# Nanobody substitutions against a DUF721 domain-containing protein

The target is a DUF721 domain-containing protein from unclassified Candidatus Latescibacteria.

Target sequence: MRESKGHPSSISELLRELISDLGIEKRLAETRVCQIWKEVVGEGLSRETAVVSIKRGRLFVKVRTPSWRNELTFLRSQIISKLNRRVGKKVVREIVFL

Starting nanobody, numbered sequentially rather than by an antibody scheme: QVQLVESGGGLVQAGGSLRLSCTASGRTFSDLSMAWFRQAPGKERDRVSAITINGAYTWYHDSVKGRFTISRDNAKNTVYLQMNSLKPEDTAVYYCAASKAVLIDTPADAAYWGQGTQVTVSS

Folding the sequences together gives this model.
């Protein structure tokens, strides 16, 4: 990597690399949230749910039955708290049940 | 490394009331969701009621809705089951369960169990 002071394209390349490195770390944390979903909600609820994706702090979860979709809304804040605690940082800000 | 001790069971006439208590020792009770299960002779252990870690959400089996109330007192490390309008069909051994999961749905979710307390409802 060539260091160039005042050269726009060299500065832009360095900035893109830093952004990419930060994005990788955040993505690893988001992937870990999907892995720990089962632990947070338990075996029973994990069979009724499927983590779809996480985007910009919103966790999308498909729910098999309408009755659980309604009830999971009441559990949302506690699930968010436990997920973030297990990951070690605030990754999930909102859960959207599909 | 959590121990659960149930109390408050006994014999009661149909239409009567009982209050079950379950006290946890060991690790922090406020980190655990709690549930009551019951098992009649020859039957599977069924979930009666469940309560989240902070107590903000409760679940009841349809057969007990309106008659039973689950509550928790984190200062006393205790969960309660107030059982009103008892019926002979409520006769069972009642078990306290605890989990690190946000809510207990099935027996497999429970990491800790009490030894049970007998409730007998006579006609």
């Amino acid at each position: 990597m060539r260091e160039s002071k005042g050269h726009p394209s060299s500065i832009s390349e360095l900035l893109r690399e830093l952004i990419s490195d930060l994005g990788i770390e955040k993505r690893l944390a988001e992937t870990r949230v999907c892995q720990i979903w089962k632990e947070v909600v338990g075996e029973g609820l994990s069979r009724e749910t499927a983590v779809v994706s996480i985007k910009r702090g919103r966790l999308f979860v498909k729910v098999r039955t309408p009755s659980w979709r309604n009830e999971l809304t009441f559990l949302r804040s506690q699930i968010i708290s436990k997920l973030n605690r297990r990951v070690g940082k605030k990754v999930v800000r909102e859960i959207v049940f599909l | 490394q959590v121990q659960l001790v149930e109390s408050g069971g006994g014999l009661v006439q149909a239409g009567g009331s009982l209050r079950l208590s379950c006290t946890a020792s060991g690790r922090t009770f406020s980190d655990l969701s709690m549930a009551w299960f019951r098992q009649a002779p020859g039957k599977e252990r069924d979930r009666v009621s469940a309560i989240t870690i902070n107590g903000a959400y409760t679940w009841y089996h349809d057969s007990v809705k309106g008659r039973f109330t689950i509550s928790r007192d984190n200062a006393k490390n205790t969960v309660y089951l107030q059982m009103n309008s008892l019926k002979p069909e409520d006769t069972a051994v009642y078990y306290c369960a605890a989990s690190k999961a946000v809510l207990i749905d099935t027996p497999a979710d429970a990491a800790y169990w009490g030894q049970g307390t007998q409730v007998t409802v006579s006609s």

Every structure and outcome here is a model's prediction, not an experimental result.

## W59Y and D109Y

When W59Y and D109Y are introduced into the starting design, the first parent, predicted binding declines. In the parent, CDR2 Trp59 only grazes target Glu71, while CDR3 Asp109 rests on target Gly42 and hydrogen-bonds to the backbone of Glu43 and Gly44. Aspartate suits the exposed amides at the start of a helix, so its removal may be the cost, but the variant has no reliable pose to check.

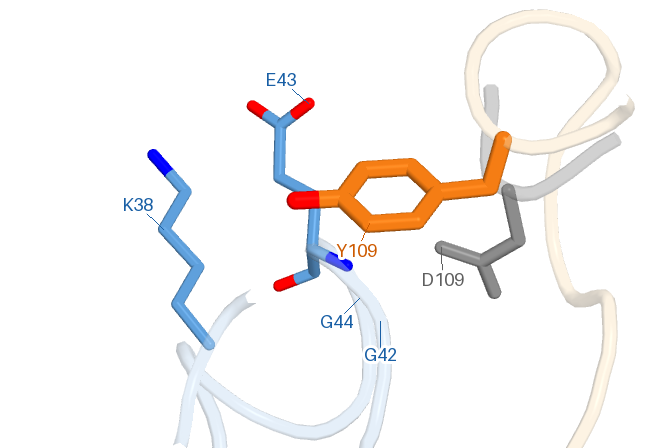
D109Y, with the old side chain gray, the new one orange, and target Lys38, Gly42, Glu43 and Gly44 blue. Each close-up shows one of several predicted models, with close polar atoms joined by dashes; the discussion ignores those that don't recur across predictions.

## T52S and Y57D

Under T52S and Y57D, modelled binding is worse. In the parent's CDR2, Thr52 hydrogen-bonds to target Gln78, and Tyr57 bonds to target Glu71 while covering Phe74 and Leu75. The variant cannot be placed with confidence, though trading a ring for a negative charge near that glutamate looks unfavorable.

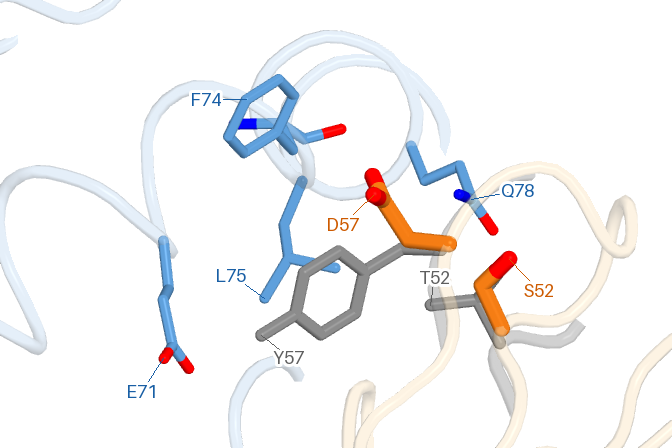
Y57D and T52S overlaid on the parent's pose, with target Glu71, Phe74, Leu75 and Gln78.

## T52H and D109V

If T52H and D109V are engineered into this binder, the target is expected to find it a looser partner. No dependable pose emerges. Histidine may crowd target Gln78, and valine cannot reproduce binder Asp109's side-chain hydrogen bonds; either could be responsible.

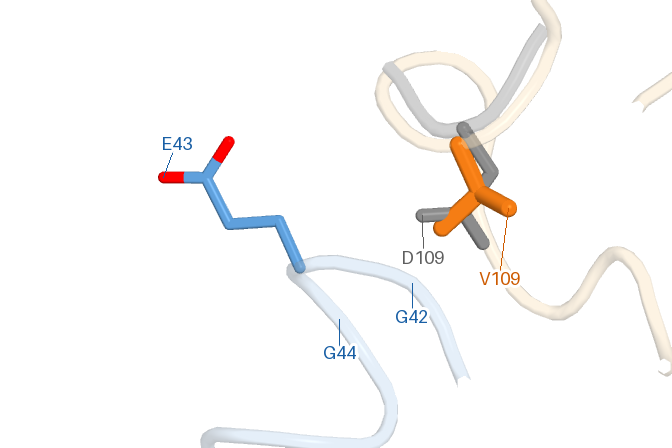
D109V beside target Gly42, Glu43 and Gly44.

## K100E and A101W

The computed outcome for K100E and A101W, compared with the parent, is a loss. In the parent's CDR3, Lys100 makes a backbone hydrogen bond with target Lys82, and Ala101 skims target residues Glu39 to Gly42. The variant's placement is uncertain, so contacts cannot tell whether charge reversal or bulk matters more.

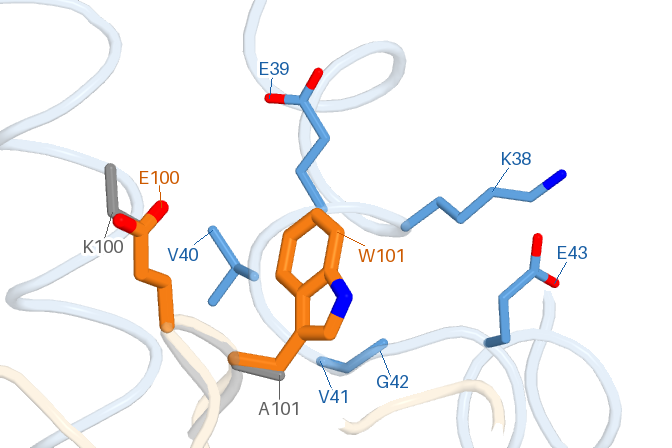
A101W and K100E overlaid on the parent's pose, with target Lys38 through Glu43.

## L103P

Note on L103P: it weakens predicted affinity. The parent's CDR3 Leu103 has only marginal contact with target Val41 and Leu75, yet the variant lacks a trustworthy pose. Proline restricts the backbone and may distort the loop.

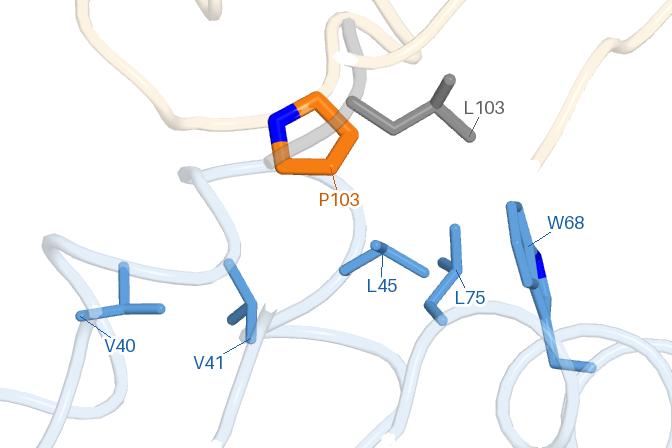
L103P overlaid on the parent's pose, with target Val40, Val41, Leu45, Trp68 and Leu75.

## L103V and D109Y

When L103V and D109Y enter the parent, predicted binding declines. Valine shortens the side chain facing target Leu75, and tyrosine removes the carboxylate facing target Glu43 and Gly44. The bound geometry is unresolved. Every variant replacing binder Asp109 has lost ground, although each carries a second substitution.

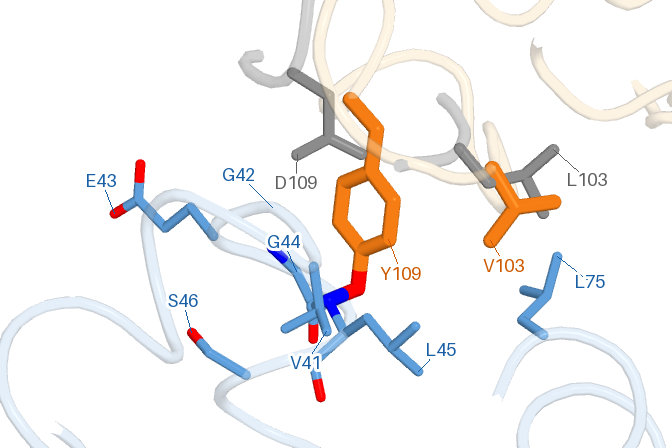
D109Y and L103V with target Val41 through Ser46 and Leu75.

## V102P

Under V102P, computed binding is worse. The parent's CDR3 Val102 shares a backbone-to-backbone hydrogen bond with target Val40 and sits against Gln78 and Ile79. Proline has no amide hydrogen and could disrupt that pairing, an inference with no reliable pose to confirm it.

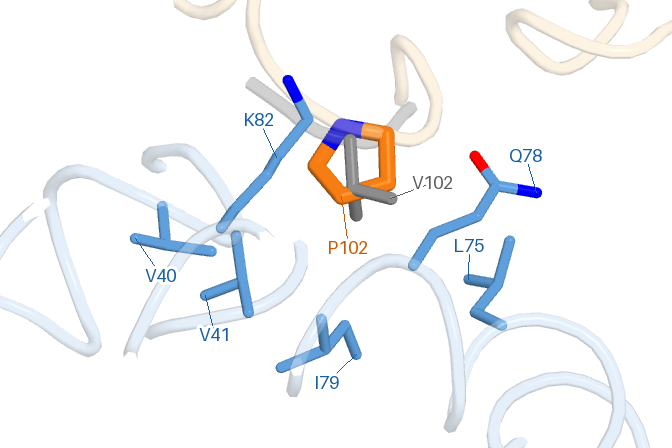
V102P among target Val40, Val41, Leu75, Gln78, Ile79 and Lys82.

## I53S

With I53S engineered into the binder, the target is predicted to find it a tighter partner. CDR2 Ile53 makes a backbone hydrogen bond with target Gln78 and leans on Lys82; serine hardly reaches either. Binder Asn54 loses its bond to target Gln78, while binder Asp31 gains a backbone bond with target Lys82. A smaller residue may let the loops resettle, but the contacts do not clearly explain the gain. This variant becomes the parent.

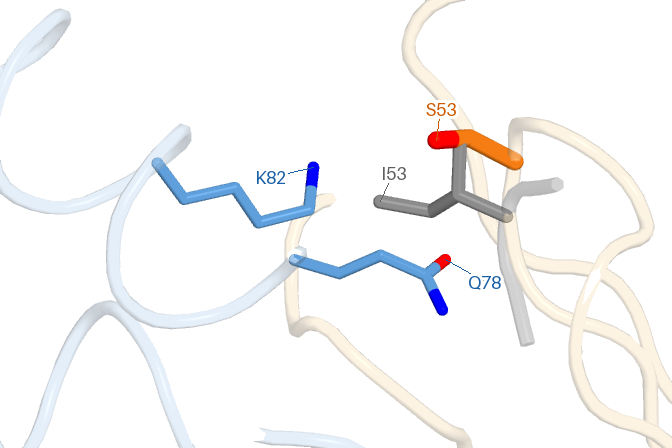
I53S beside target Gln78 and Lys82.

## D105T

The predicted outcome for D105T, against the new parent, is a large gain. CDR3 Asp105 lies against target Trp68 in this parent; threonine keeps that contact and adds target Leu45. This hydrophobic patch probably prefers a neutral, methyl-bearing side chain to a carboxylate, which is costly to strip of water. D105T is carried forward.

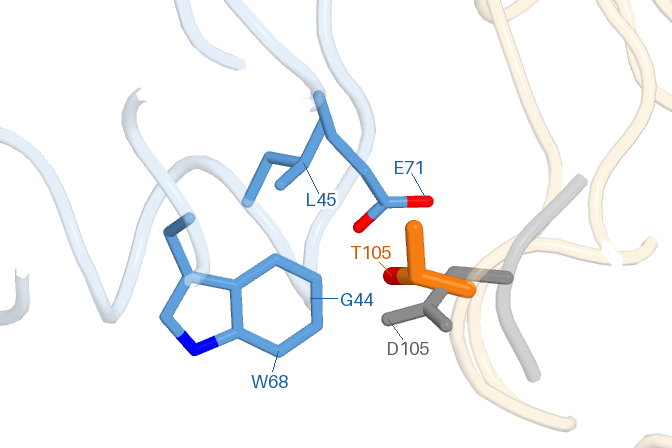
D105T with target Gly44, Leu45, Trp68 and Glu71.

## L103H

Note on L103H: it weakens modelled affinity. Binder Leu103 now rests against target Leu75. Histidine retains that contact and adds a hydrogen bond to target Glu71, while binder Val102 trades packing against target Leu75 for Val40. The new bond may not repay burying a polar ring and shifting its neighbor, and leucine stays.

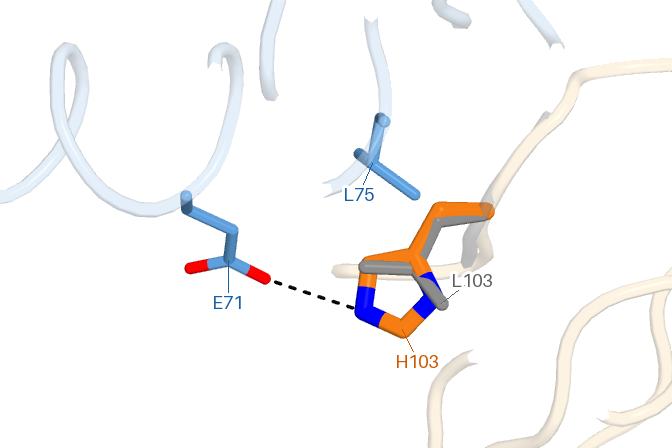
L103H beside target Glu71 and Leu75.

## Y57K and W59R

When Y57K and W59R are introduced, computed binding declines. Binder Lys57 keeps tyrosine's contacts with target Phe74 and Leu75 and adds Gln78. Binder Arg59 forms a salt bridge with target Glu71, which tryptophan only brushes, and meets Phe74.

Elsewhere, binder Thr52, Lys100 and Val102 lose interactions with target Gln78, Lys82 and Leu75, respectively. These losses, and the exchange of rigid aromatics for flexible charged chains, plausibly outweigh the salt bridge. The parent is retained.

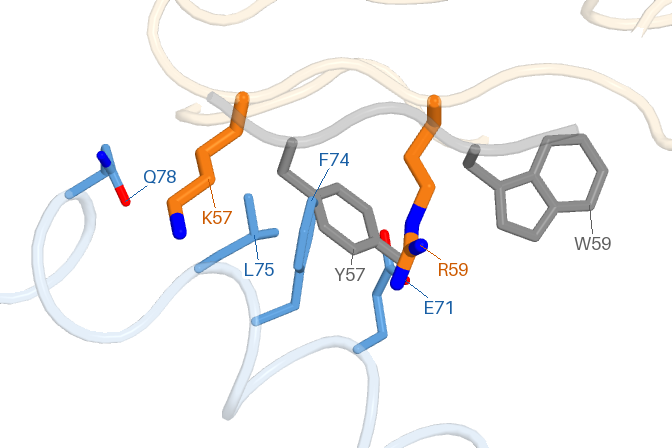
Y57K and W59R with target Glu71, Phe74, Leu75 and Gln78.

## T52N and T106I

Under T52N and T106I, predicted binding is better. In this parent, Thr52 simply rests against target Gln78; asparagine hydrogen-bonds to it, and binder Ser53 gains a bond there too, although binder Val102 loses its contact. In CDR3, Thr106 scarcely meets target Gly44, whereas isoleucine lies against both Glu43 and Gly44. Polar pairing and added nonpolar surface could each contribute, and both substitutions are carried forward.

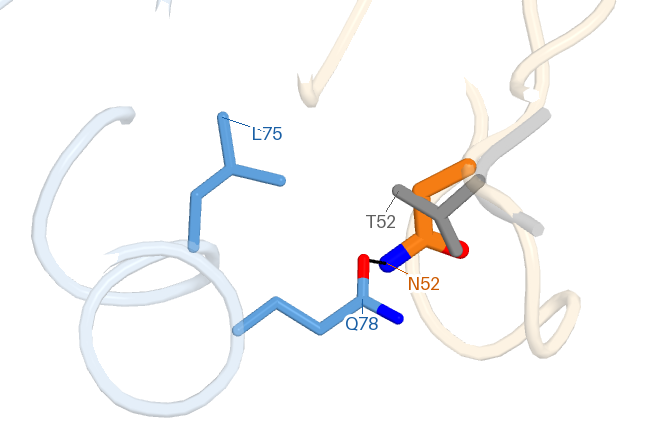
T52N beside target Leu75 and Gln78.

## D31W

If D31W is built into the binder, the target is expected to find it an essentially unchanged partner. CDR1 Asp31 now only grazes target Lys82 and Arg85, and tryptophan grazes just the lysine. The position seems too peripheral for the large ring to help, so aspartate stays.

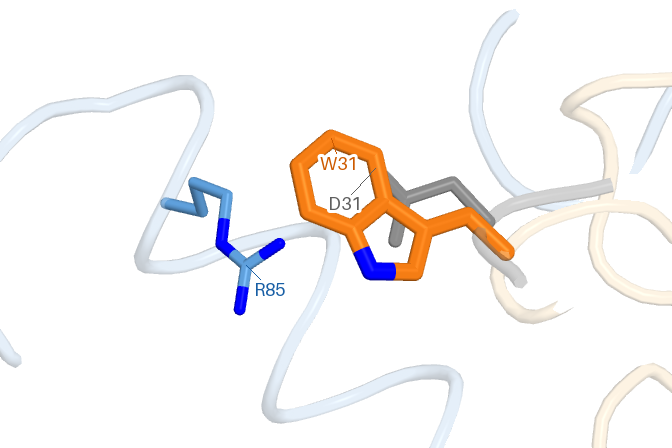
D31W near target Arg85.

## A101H

The modelled outcome for A101H, relative to the parent, is about a wash. Where binder Ala101 skims the surface, histidine hydrogen-bonds to the backbone of target Glu39 and presses against Glu39, Val41 and Gly42. Binder Val102 also gains contact with target Val41. The cost of desolvating histidine may offset these additions, and it is not kept.

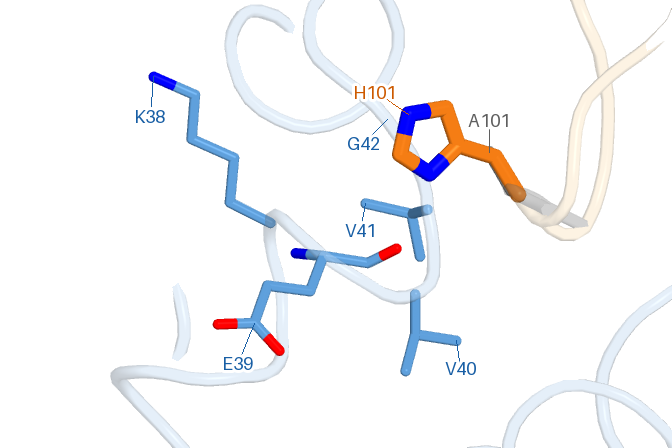
A101H along target Lys38 through Gly42.

## S53R and I106F

Note on S53R with I106F: the pair greatly weakens predicted affinity. Binder Arg53 loses serine's hydrogen bond to target Gln78, and binder Asn52 loses its own, although Val102 regains contact there. Binder Phe106 retains target Gly44 but gives up Glu43. Disruption around the glutamine is a plausible cause, but neither substitution is isolated. Both are dropped.

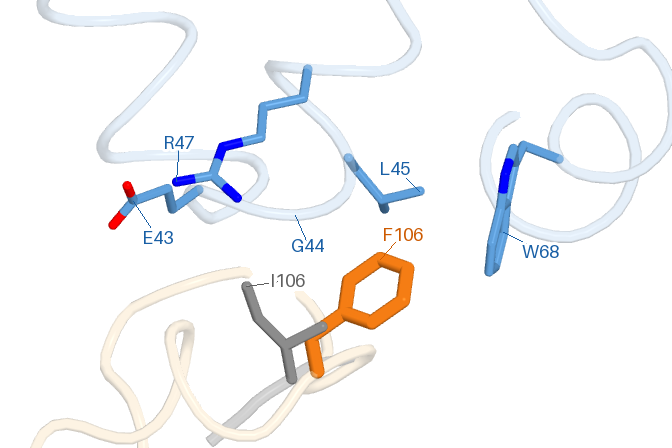
I106F with target Glu43, Gly44, Leu45, Arg47 and Trp68.

## I106L

When I106L is introduced, predicted binding holds roughly steady, and the parent stays. Like phenylalanine, leucine keeps target Gly44 and loses Glu43. That contact therefore seems dispensable, suggesting that the previous loss comes from binder Arg53 or from phenylalanine's bulk.

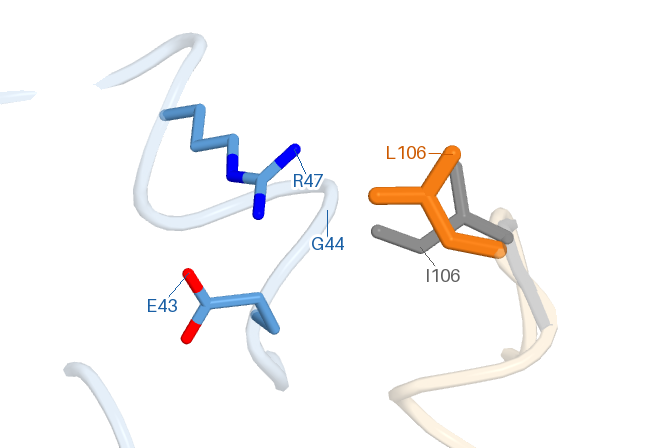
I106L beside target Glu43, Gly44 and Arg47.

## T52N, I53S, D105T and T106I together

The best design carries these four substitutions. Its predicted binding is far better than the starting nanobody's, and its interface is modelled with confidence.

Final sequence: QVQLVESGGGLVQAGGSLRLSCTASGRTFSDLSMAWFRQAPGKERDRVSAINSNGAYTWYHDSVKGRFTISRDNAKNTVYLQMNSLKPEDTAVYYCAASKAVLITIPADAAYWGQGTQVTVSS

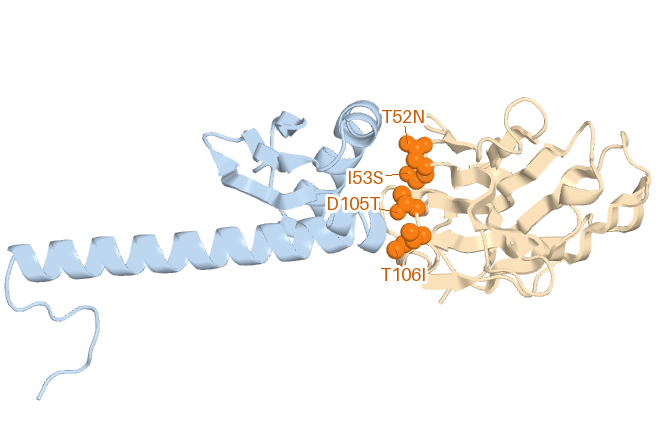
The final complex, with the target pale blue, the binder pale orange and side chains that differ from the start as orange spheres.

## What the predictions favor

In the binder's CDR2, the predictions favor compact hydrogen-bonding residues, Asn52 and Ser53, facing target Gln78. They also favor an aromatic Tyr57, which covers target Phe74 and Leu75 while bonding to Glu71.

In CDR3, Lys100 and Val102 supply backbone hydrogen bonds with target Lys82 and Val40. Aliphatic Val102 and Leu103 suit the surface around target Leu75. Neutral Thr105, the clearest single gain, suits target Leu45 and Trp68. Isoleucine or leucine at binder position 106 covers target Gly44, and binder Asp109 appears worth keeping for its bonds to the start of that helix.

The predictions disfavor proline at binder positions 102 and 103, histidine at 103 and aspartate at 105. On the weaker evidence of paired substitutions, they also disfavor charge at 57, arginine at 53 and replacement of Asp109. An added hydrogen bond or salt bridge does not by itself improve predicted binding, particularly when neighboring contacts give way.